Mutations in an antibody Fv modelled against a Paenibacillus DUF2573 domain-containing protein

The starting design was an antibody Fv whose heavy chain held the C-terminal tail of a DUF2573 domain-containing protein from Paenibacillus, while its light chain lay against the preceding helix and a nearby loop. All structures and binding outcomes here were computed, with no measured affinities to support them.

Target sequence: MTDNLSASFDALLEKYADLLTGHTDTATVEKVKMWALYNHMHKTMPNLTRHWNNANPEGKAAVRALFEEIKQMNEAHRANEGDEQ

Starting design: VH: QVQLQESGPGLVAPSQSLSITCTVSGFSLTKHNVNWVRQPPGKGLEWLGMIVNDGSTAYNSALKSRLSISKDNSKSQVFLKMNSLHTDDTARYYCARGIKNTMHYWGQGTTLTVSS VL: DIVLTQSPASLSASVGETVTITCRASGNVKNKLAWYQQKQGKSPQLLVYSASNLKDGVPSRFSGSGSGTQYSLKINSLQPEDFGSYYCQHYAQIPFTFGGGTKLEIK

The predicted pose of the binder on its target:
Amino acid sequence: MTDNLSASFDALLEKYADLLTGHTDTATVEKVKMWALYNHMHKTMPNLTRHWNNANPEGKAAVRALFEEIKQMNEAHRANEGDEQ
Amino acid sequence: QVQLQESGPGLVAPSQSLSITCTVSGFSLTKHNVNWVRQPPGKGLEWLGMIVNDGSTAYNSALKSRLSISKDNSKSQVFLKMNSLHTDDTARYYCARGIKNTMHYWGQGTTLTVSS
Amino acid sequence: DIVLTQSPASLSASVGETVTITCRASGNVKNKLAWYQQKQGKSPQLLVYSASNLKDGVPSRFSGSGSGTQYSLKINSLQPEDFGSYYCQHYAQIPFTFGGGTKLEIK
């Protein structure tokens, strides 16, 4: 991956996290990446994620908490956008 | 000018249900969120939930199984319902209009006492 | 849920003094933090939003600061009308939560 593509994609991810959660800090961007990738893996290869969940109950719980956290940030962000000045 | 006013039953027995109405004026419920906040006597503020301009709701995690927030946009009214009341639910209940998720305008509050 | 811990829980100060109230969050609230004042017997009133923005009409002796998990409200040159309770509140994610409050008594 070239430096130009890597930089432009990082900017895209930051914008995506901003539109999804209203936050652009590094930790939130990394959470959004993990959330999106896990969701994609589960949709395209559910046997992989199911097997991983069965073998790793702590990991399963952590992914559930991640998804809940993203949902909670998204809910606050959407409420903010609908709440006019 | 923006105004909110809460009205409720005042005194309710345990295990019964609460219904409080927030009547608003000076703004449209289709453009602003309304929050519910309570304060037990001598204690701090507790966020209960909100209803968003589009009608979606969000609730306090500890209370969500007992709470329901709804509204009637045409009557400029927001409703808070709470089931299975305990004496711990004794508090002053406020509604507040948000601006970008902060609570800029507050009603005077209405007191609920839960007692036998 | 993000827990907000205010300190001190209560505070006595003289007119003209400067005081600082702190609010520590159990997770990063990303400047989505507000401060409210509540005088005895009255509804809360917004003072500060977005960590540092003063609501219109709030005296300039009030100021908010902080980032991440640490936030402060500063009151310069206390006036008799400043006594009451102060609450921080975050709105970074659902549910919103309040701090436990700080009671300010003026001597």

Residues were numbered sequentially along each chain, not by an antibody scheme. Target D83 received hydrogen bonds from the backbone of heavy-chain N33, I99, K100 and N101. The light chain met target Q72 to A76 through CDR-L3, and target H23, D25 and T28 through CDR-L1. Each mutant was built on, and compared with, the best design so far, termed the baseline.

The first mutant was heavy-chain H32->K, in CDR-H1, where the histidine rested against target E84 and hydrogen-bonded to its backbone. The mutation was predicted to destabilize the complex. No reliable binding pose emerged, so the cause was unclear, but a positive charge near the acidic tail was apparently not enough.

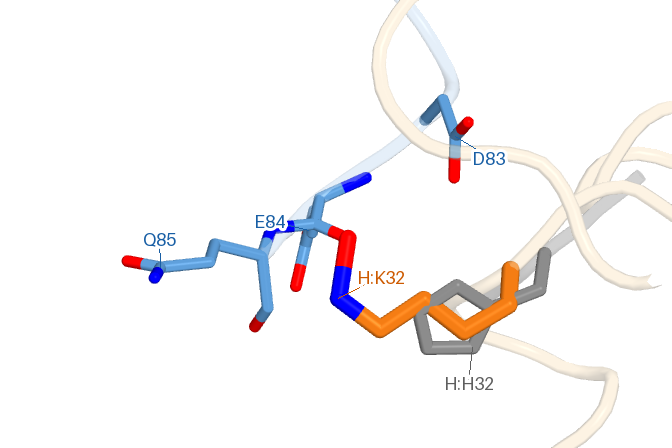
Heavy-chain H32->K with target D83, E84 and Q85, showing the old side chain in gray, the new one in orange and the target in blue. These views use one predicted model apiece and draw its polar contacts as dashes; the description keeps to bonds found in a majority of the models.

Heavy-chain G98->R replaced a CDR-H3 glycine that only grazed target D83 and E84. It was computed to be unfavorable, and the model could not place the Fv with confidence. Glycine has no side chain, and there may have been no room for an arginine.

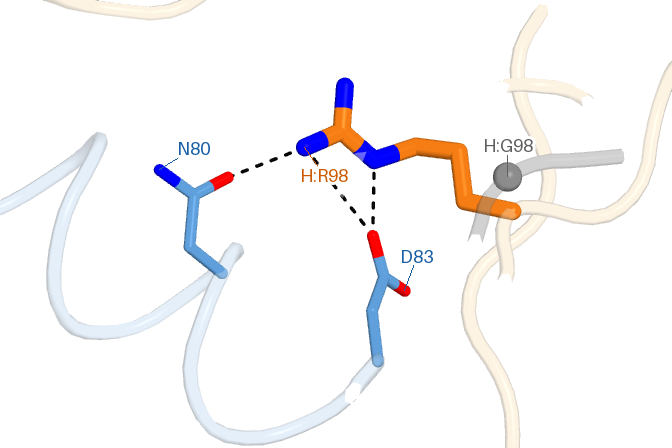
Heavy-chain G98->R with target N80 and D83.

In heavy-chain H32->K + light-chain Q93->M, the histidine at target E84 was replaced together with a CDR-L3 glutamine that hydrogen-bonded to target Q72 and lay against Q72 and M73. The pair was predicted to be neutral and was not kept. The methionine retained the packing without the hydrogen bond, the lysine scarcely reached the tail, and heavy-chain K100 lost some of its contacts there. Since the lysine alone had been disfavored, the methionine may have offset its cost.

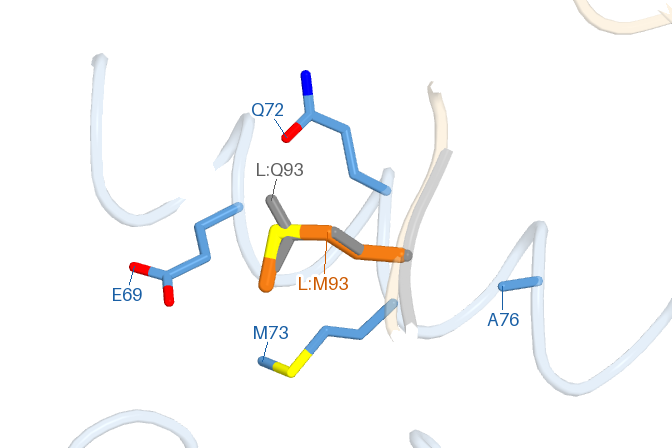
Light-chain Q93->M with target E69, Q72, M73 and A76.

Heavy-chain N33->L + N101->L exchanged two asparagines whose side chains hydrogen-bonded to the target backbone, the former at A79 and the latter at A76 and N80. The calculation strongly disfavored this mutant, and its pose was uncertain. Leucine resembles asparagine in size but has no polar group, so the carbonyls at the end of the target helix may have been left without partners.

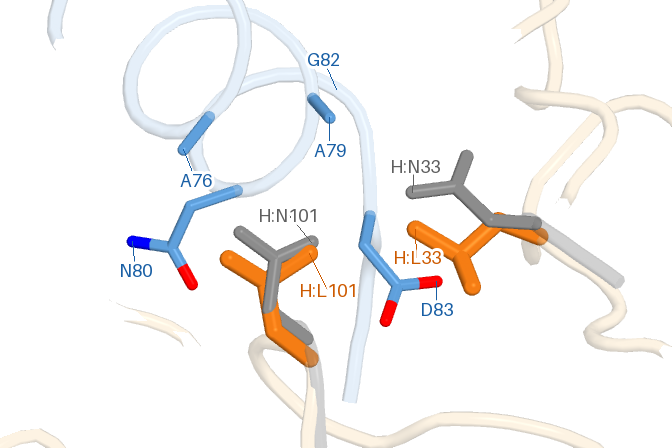
Heavy-chain N33->L + N101->L with target A76, A79, N80, G82 and D83.

Heavy-chain K100->R altered a CDR-H3 lysine that touched target N80 and Q85, hydrogen-bonded to the N80 backbone, and bound D83 through its own backbone. The predicted effect was neutral, and the baseline stood. Arginine kept only a backbone hydrogen bond to target D83, suggesting that the main chain mattered more here than the lysine's particular contacts.

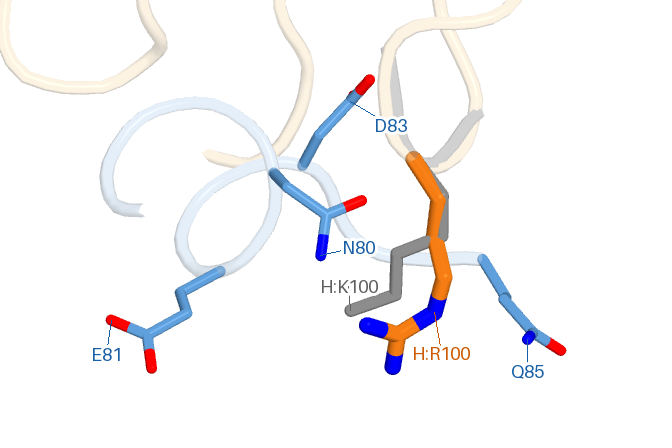
Heavy-chain K100->R with target N80, E81, D83 and Q85.

Heavy-chain N33->R + G98->N changed the asparagine bonded to target A79 and D83, and the glycine at the edge of target D83 and E84. The combination was predicted to be strongly deleterious. No dependable structure was obtained. Both replacements added bulk near target D83, so crowding was plausible, although neither could be blamed individually.

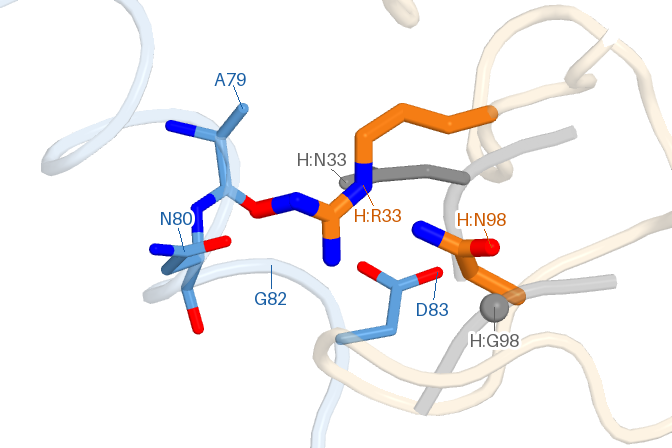
Heavy-chain N33->R + G98->N with target A79, N80, G82 and D83.

Light-chain K30->H acted on CDR-L1, where the lysine formed a salt bridge with target D25, hydrogen-bonded to T28 and leaned against H23 and D25. This mutation was predicted to stabilize the complex and became the baseline. The histidine stayed against target H23 and hydrogen-bonded to D25, while light-chain K32 lost its packing against H23. The contacts did not explain the gain, though an exposed salt bridge is often worth little, and a less flexible side chain may have been cheaper to immobilize.

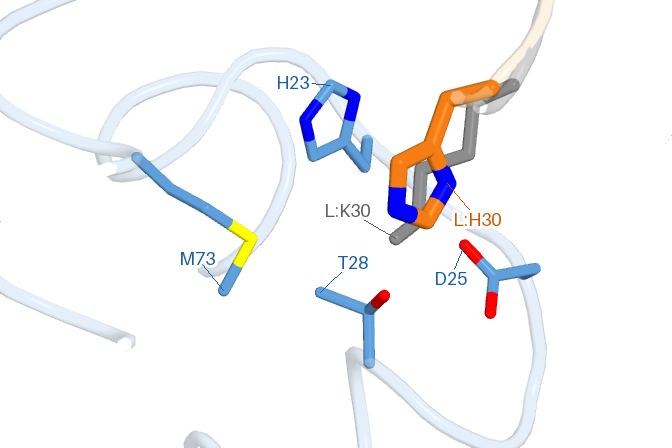
Light-chain K30->H with target H23, D25, T28 and M73.

Heavy-chain H32->K was then made on this baseline, in which the histidine still lay against target E84 and bonded to its backbone. The result was computed to be unfavorable. The lysine bonded to the backbone of target Q85 instead. Heavy-chain K100 gained contact with target E84, but heavy-chain K31 lost its hold on that residue and heavy-chain I99 left Q85, suggesting that the tail had shifted into a poorer position.

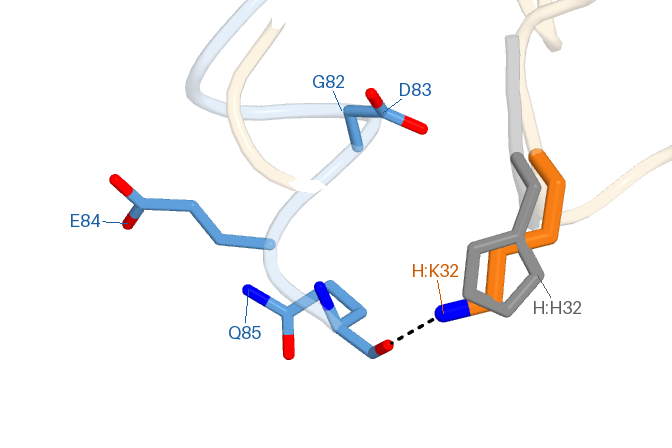
Heavy-chain H32->K with target G82, D83, E84 and Q85.

Heavy-chain V52->D + light-chain A92->D replaced a CDR-H2 valine resting on target A79 and a CDR-L3 alanine whose backbone bonded to target H23. The calculation disfavored the pair. Light-chain D92 hydrogen-bonded to target H23, and light-chain H30 added bonds to H23 and T28, but heavy-chain D52 made no persistent contact. Bonds from heavy-chain N53 to target G82 and from light-chain Q93 to target Q72 also disappeared. A carboxylate was probably a poor partner for the methyl group of target A79, though the mutations were not separated.

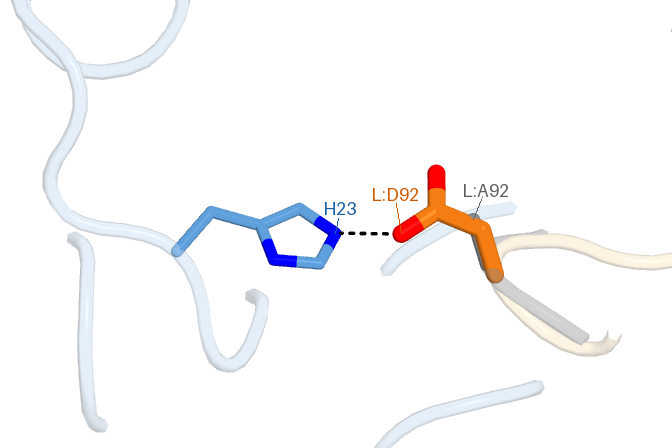
Light-chain A92->D with target H23.

Light-chain K32->N + Y91->D changed a CDR-L1 lysine, by then bonded to the backbone of target G22, and a CDR-L3 tyrosine that merely brushed target A76. The pair was predicted to be beneficial, and both mutations were carried forward. The asparagine made only slight contact with target H23, as did the aspartate with target A76 and N80. Light-chain F96 took over from I94 against target A76, and light-chain A92 lost its bond to target H23. Smaller side chains may have let the loops settle differently, but the contacts offered no clear explanation.

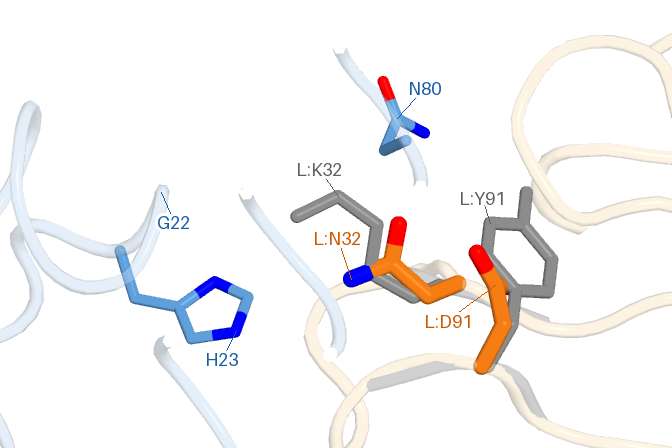
Light-chain K32->N + Y91->D with target G22, H23 and N80.

Heavy-chain I99->Y substituted a CDR-H3 isoleucine that lay against target Q85 and bound D83 through its backbone. Destabilization of the complex was predicted. The tyrosine kept the backbone bond but not the packing, and heavy-chain K31 and H32 lost their hydrogen bonds to target E84. Light-chain A92 and I94 recovered their contacts with target H23 and A76, which apparently did not compensate for a tail that the larger ring may have displaced.

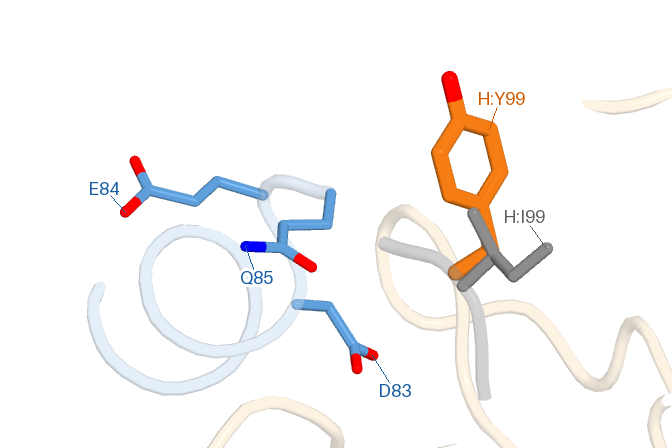
Heavy-chain I99->Y with target D83, E84 and Q85.

Heavy-chain H32->K was next placed in the baseline carrying the light-chain mutations at 30, 32 and 91, again replacing the histidine beside target E84. It was computed to be highly unfavorable. The lysine preserved the hydrogen bond to the E84 backbone, but neither it nor heavy-chain K31 packed against that residue, and heavy-chain K100 lost its packing with target Q85. Taken with the earlier mutants, this suggested that the flat histidine ring supported the tail in a way that a flexible lysine could not.

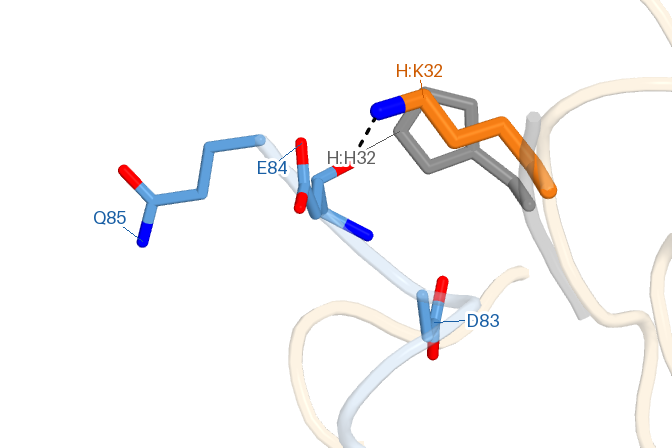
Heavy-chain H32->K with target D83, E84 and Q85.

Heavy-chain N33->H + N53->S changed the asparagine that engaged target A79 and D83, along with a CDR-H2 asparagine that touched target G82 and bonded to its backbone. The mutant was predicted to destabilize the complex severely, and no trustworthy pose was found. Both replacements could form hydrogen bonds, so the reach and shape of the polar group may have mattered as much as its polarity.

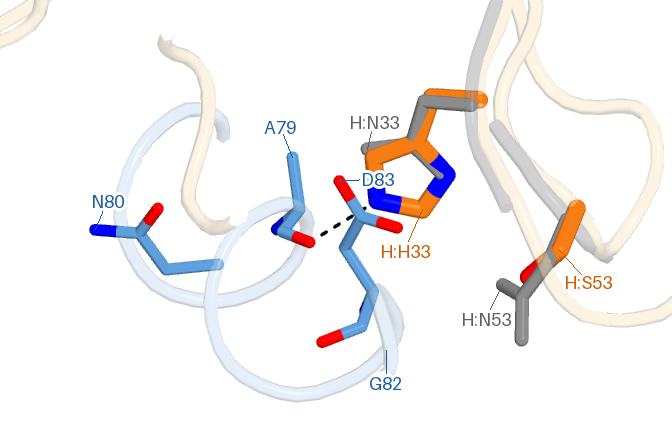
Heavy-chain N33->H + N53->S with target A79, N80, G82 and D83.

Heavy-chain V52->T + light-chain Q93->R replaced the valine on target A79 and the glutamine that lay along target Q72 and M73 and hydrogen-bonded to Q72. The calculation favored this mutant, which became the baseline. Threonine, shaped much like valine, stayed against target A79. Arginine kept the packing along the helix and extended to a salt bridge with target E69. Light-chain H30 gained a bond to target T28 and light-chain I94 replaced F96 at target A76, while heavy-chain N53 lost its bond to target G82. The salt bridge was a plausible source of the gain, but neither mutation was tested alone.

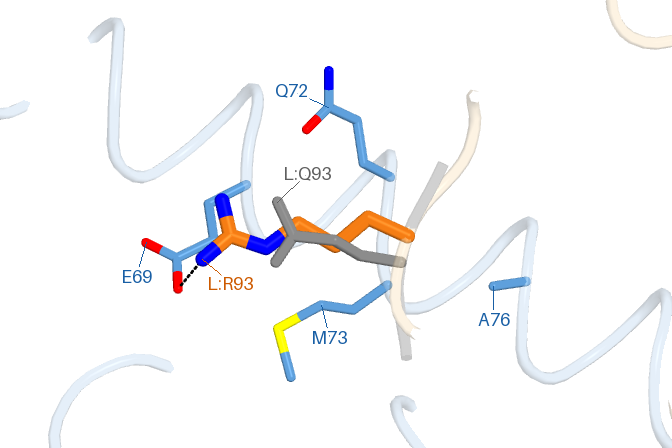
Light-chain Q93->R with target E69, Q72, M73 and A76.

Heavy-chain N33->H + I99->R altered two residues whose backbones bound target D83, the asparagine also bonding to target A79 and the isoleucine touching Q85. A strongly deleterious effect was predicted. Yet both new residues kept those interactions, the histidine also touched target A79 and G82, the arginine added a hydrogen bond to Q85, and heavy-chain N53 regained its bond to target G82. The visible loss was the packing of heavy-chain M50 and T52 against target A79. The bulkier histidine may have wedged the helix away from them, though the arginine could also have contributed.

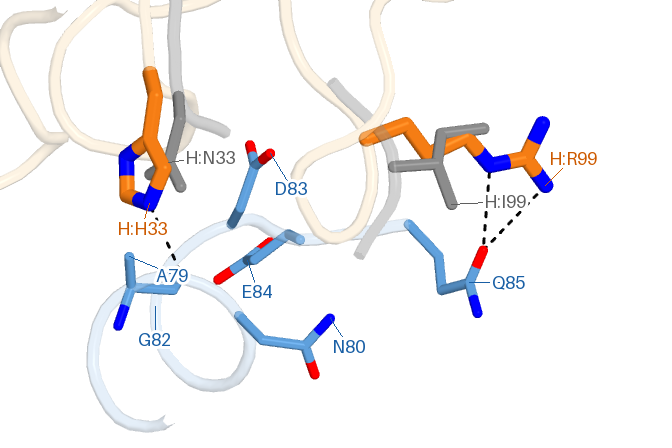
Heavy-chain N33->H + I99->R with target A79, N80, G82, D83, E84 and Q85.

Heavy-chain H32->E + N33->L replaced the adjacent CDR-H1 residues that held target E84, A79 and D83. The pair was computed to be very unfavorable, and the binding mode was left unresolved. Glutamate may have been repelled by the acidic tail, and leucine could not supply the side-chain hydrogen bond to target A79.

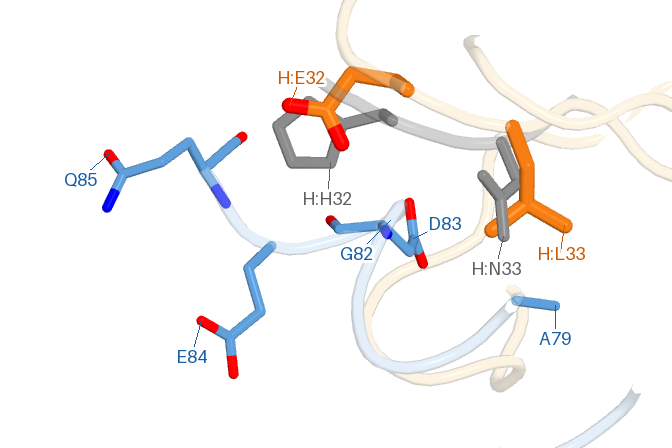
Heavy-chain H32->E + N33->L with target A79, G82, D83, E84 and Q85.

Heavy-chain T102->V changed a CDR-H3 threonine in only marginal contact with target D83. It was predicted to be neutral and was not adopted. Valine remained equally peripheral, suggesting that the hydroxyl group contributed little.

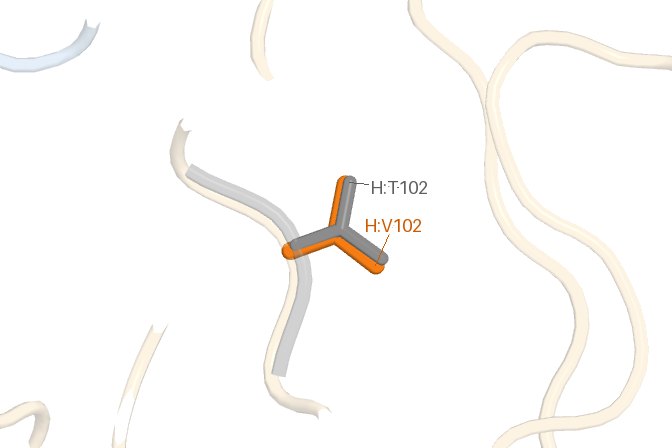
Heavy-chain T102->V, with no target residue near enough to be drawn.

The best design therefore carried heavy-chain V52->T and light-chain K30->H + K32->N + Y91->D + Q93->R. It was predicted to bind far better than the start, with a confidently modelled interface in which light-chain N32 also hydrogen-bonded to target H23.

Final design: VH: QVQLQESGPGLVAPSQSLSITCTVSGFSLTKHNVNWVRQPPGKGLEWLGMITNDGSTAYNSALKSRLSISKDNSKSQVFLKMNSLHTDDTARYYCARGIKNTMHYWGQGTTLTVSS VL: DIVLTQSPASLSASVGETVTITCRASGNVHNNLAWYQQKQGKSPQLLVYSASNLKDGVPSRFSGSGSGTQYSLKINSLQPEDFGSYYCQHDARIPFTFGGGTKLEIK

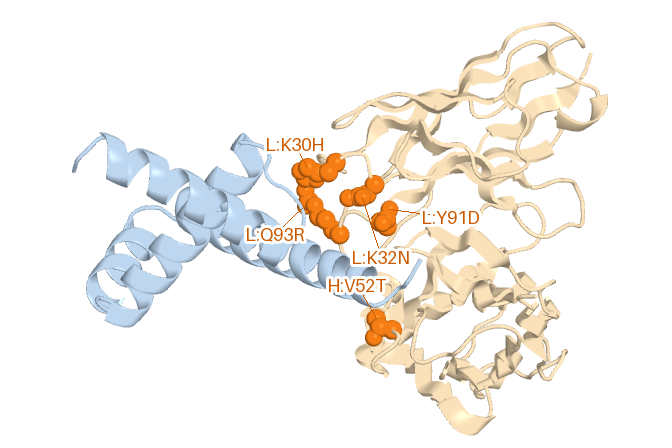
The final complex, with the target in pale blue, the Fv in pale orange and the side chains that differ from the start as orange spheres.

Overall, the predictions favored preserving the heavy-chain grip on the target tail: backbone hydrogen bonds to D83 from heavy-chain 33 and 99 to 101, a histidine at 32 against E84, and asparagines at 33 and 101 bonding to the end of the helix. Every mutant that changed heavy-chain N33 was strongly disfavored, although each carried a second mutation. Glycine at heavy-chain 98 and isoleucine at 99 were preferred to the larger residues tried, and target A79 appeared best met by heavy-chain M50 and a small, uncharged residue at 52. Heavy-chain 100 and 102 tolerated conservative changes.

The predicted gains all involved the light chain. They favored histidine at 30 against target H23 and D25, the shorter polar pair N32 and D91, and, in combination with heavy-chain T52, an arginine at 93 long enough to reach target E69, next to light-chain I94 against target E75 and A76. The calculations argued against adding bulk around target D83, stripping polar groups from beside the target backbone, or placing positive charge in heavy-chain 32, 33, 98 or 99 simply because the tail was acidic.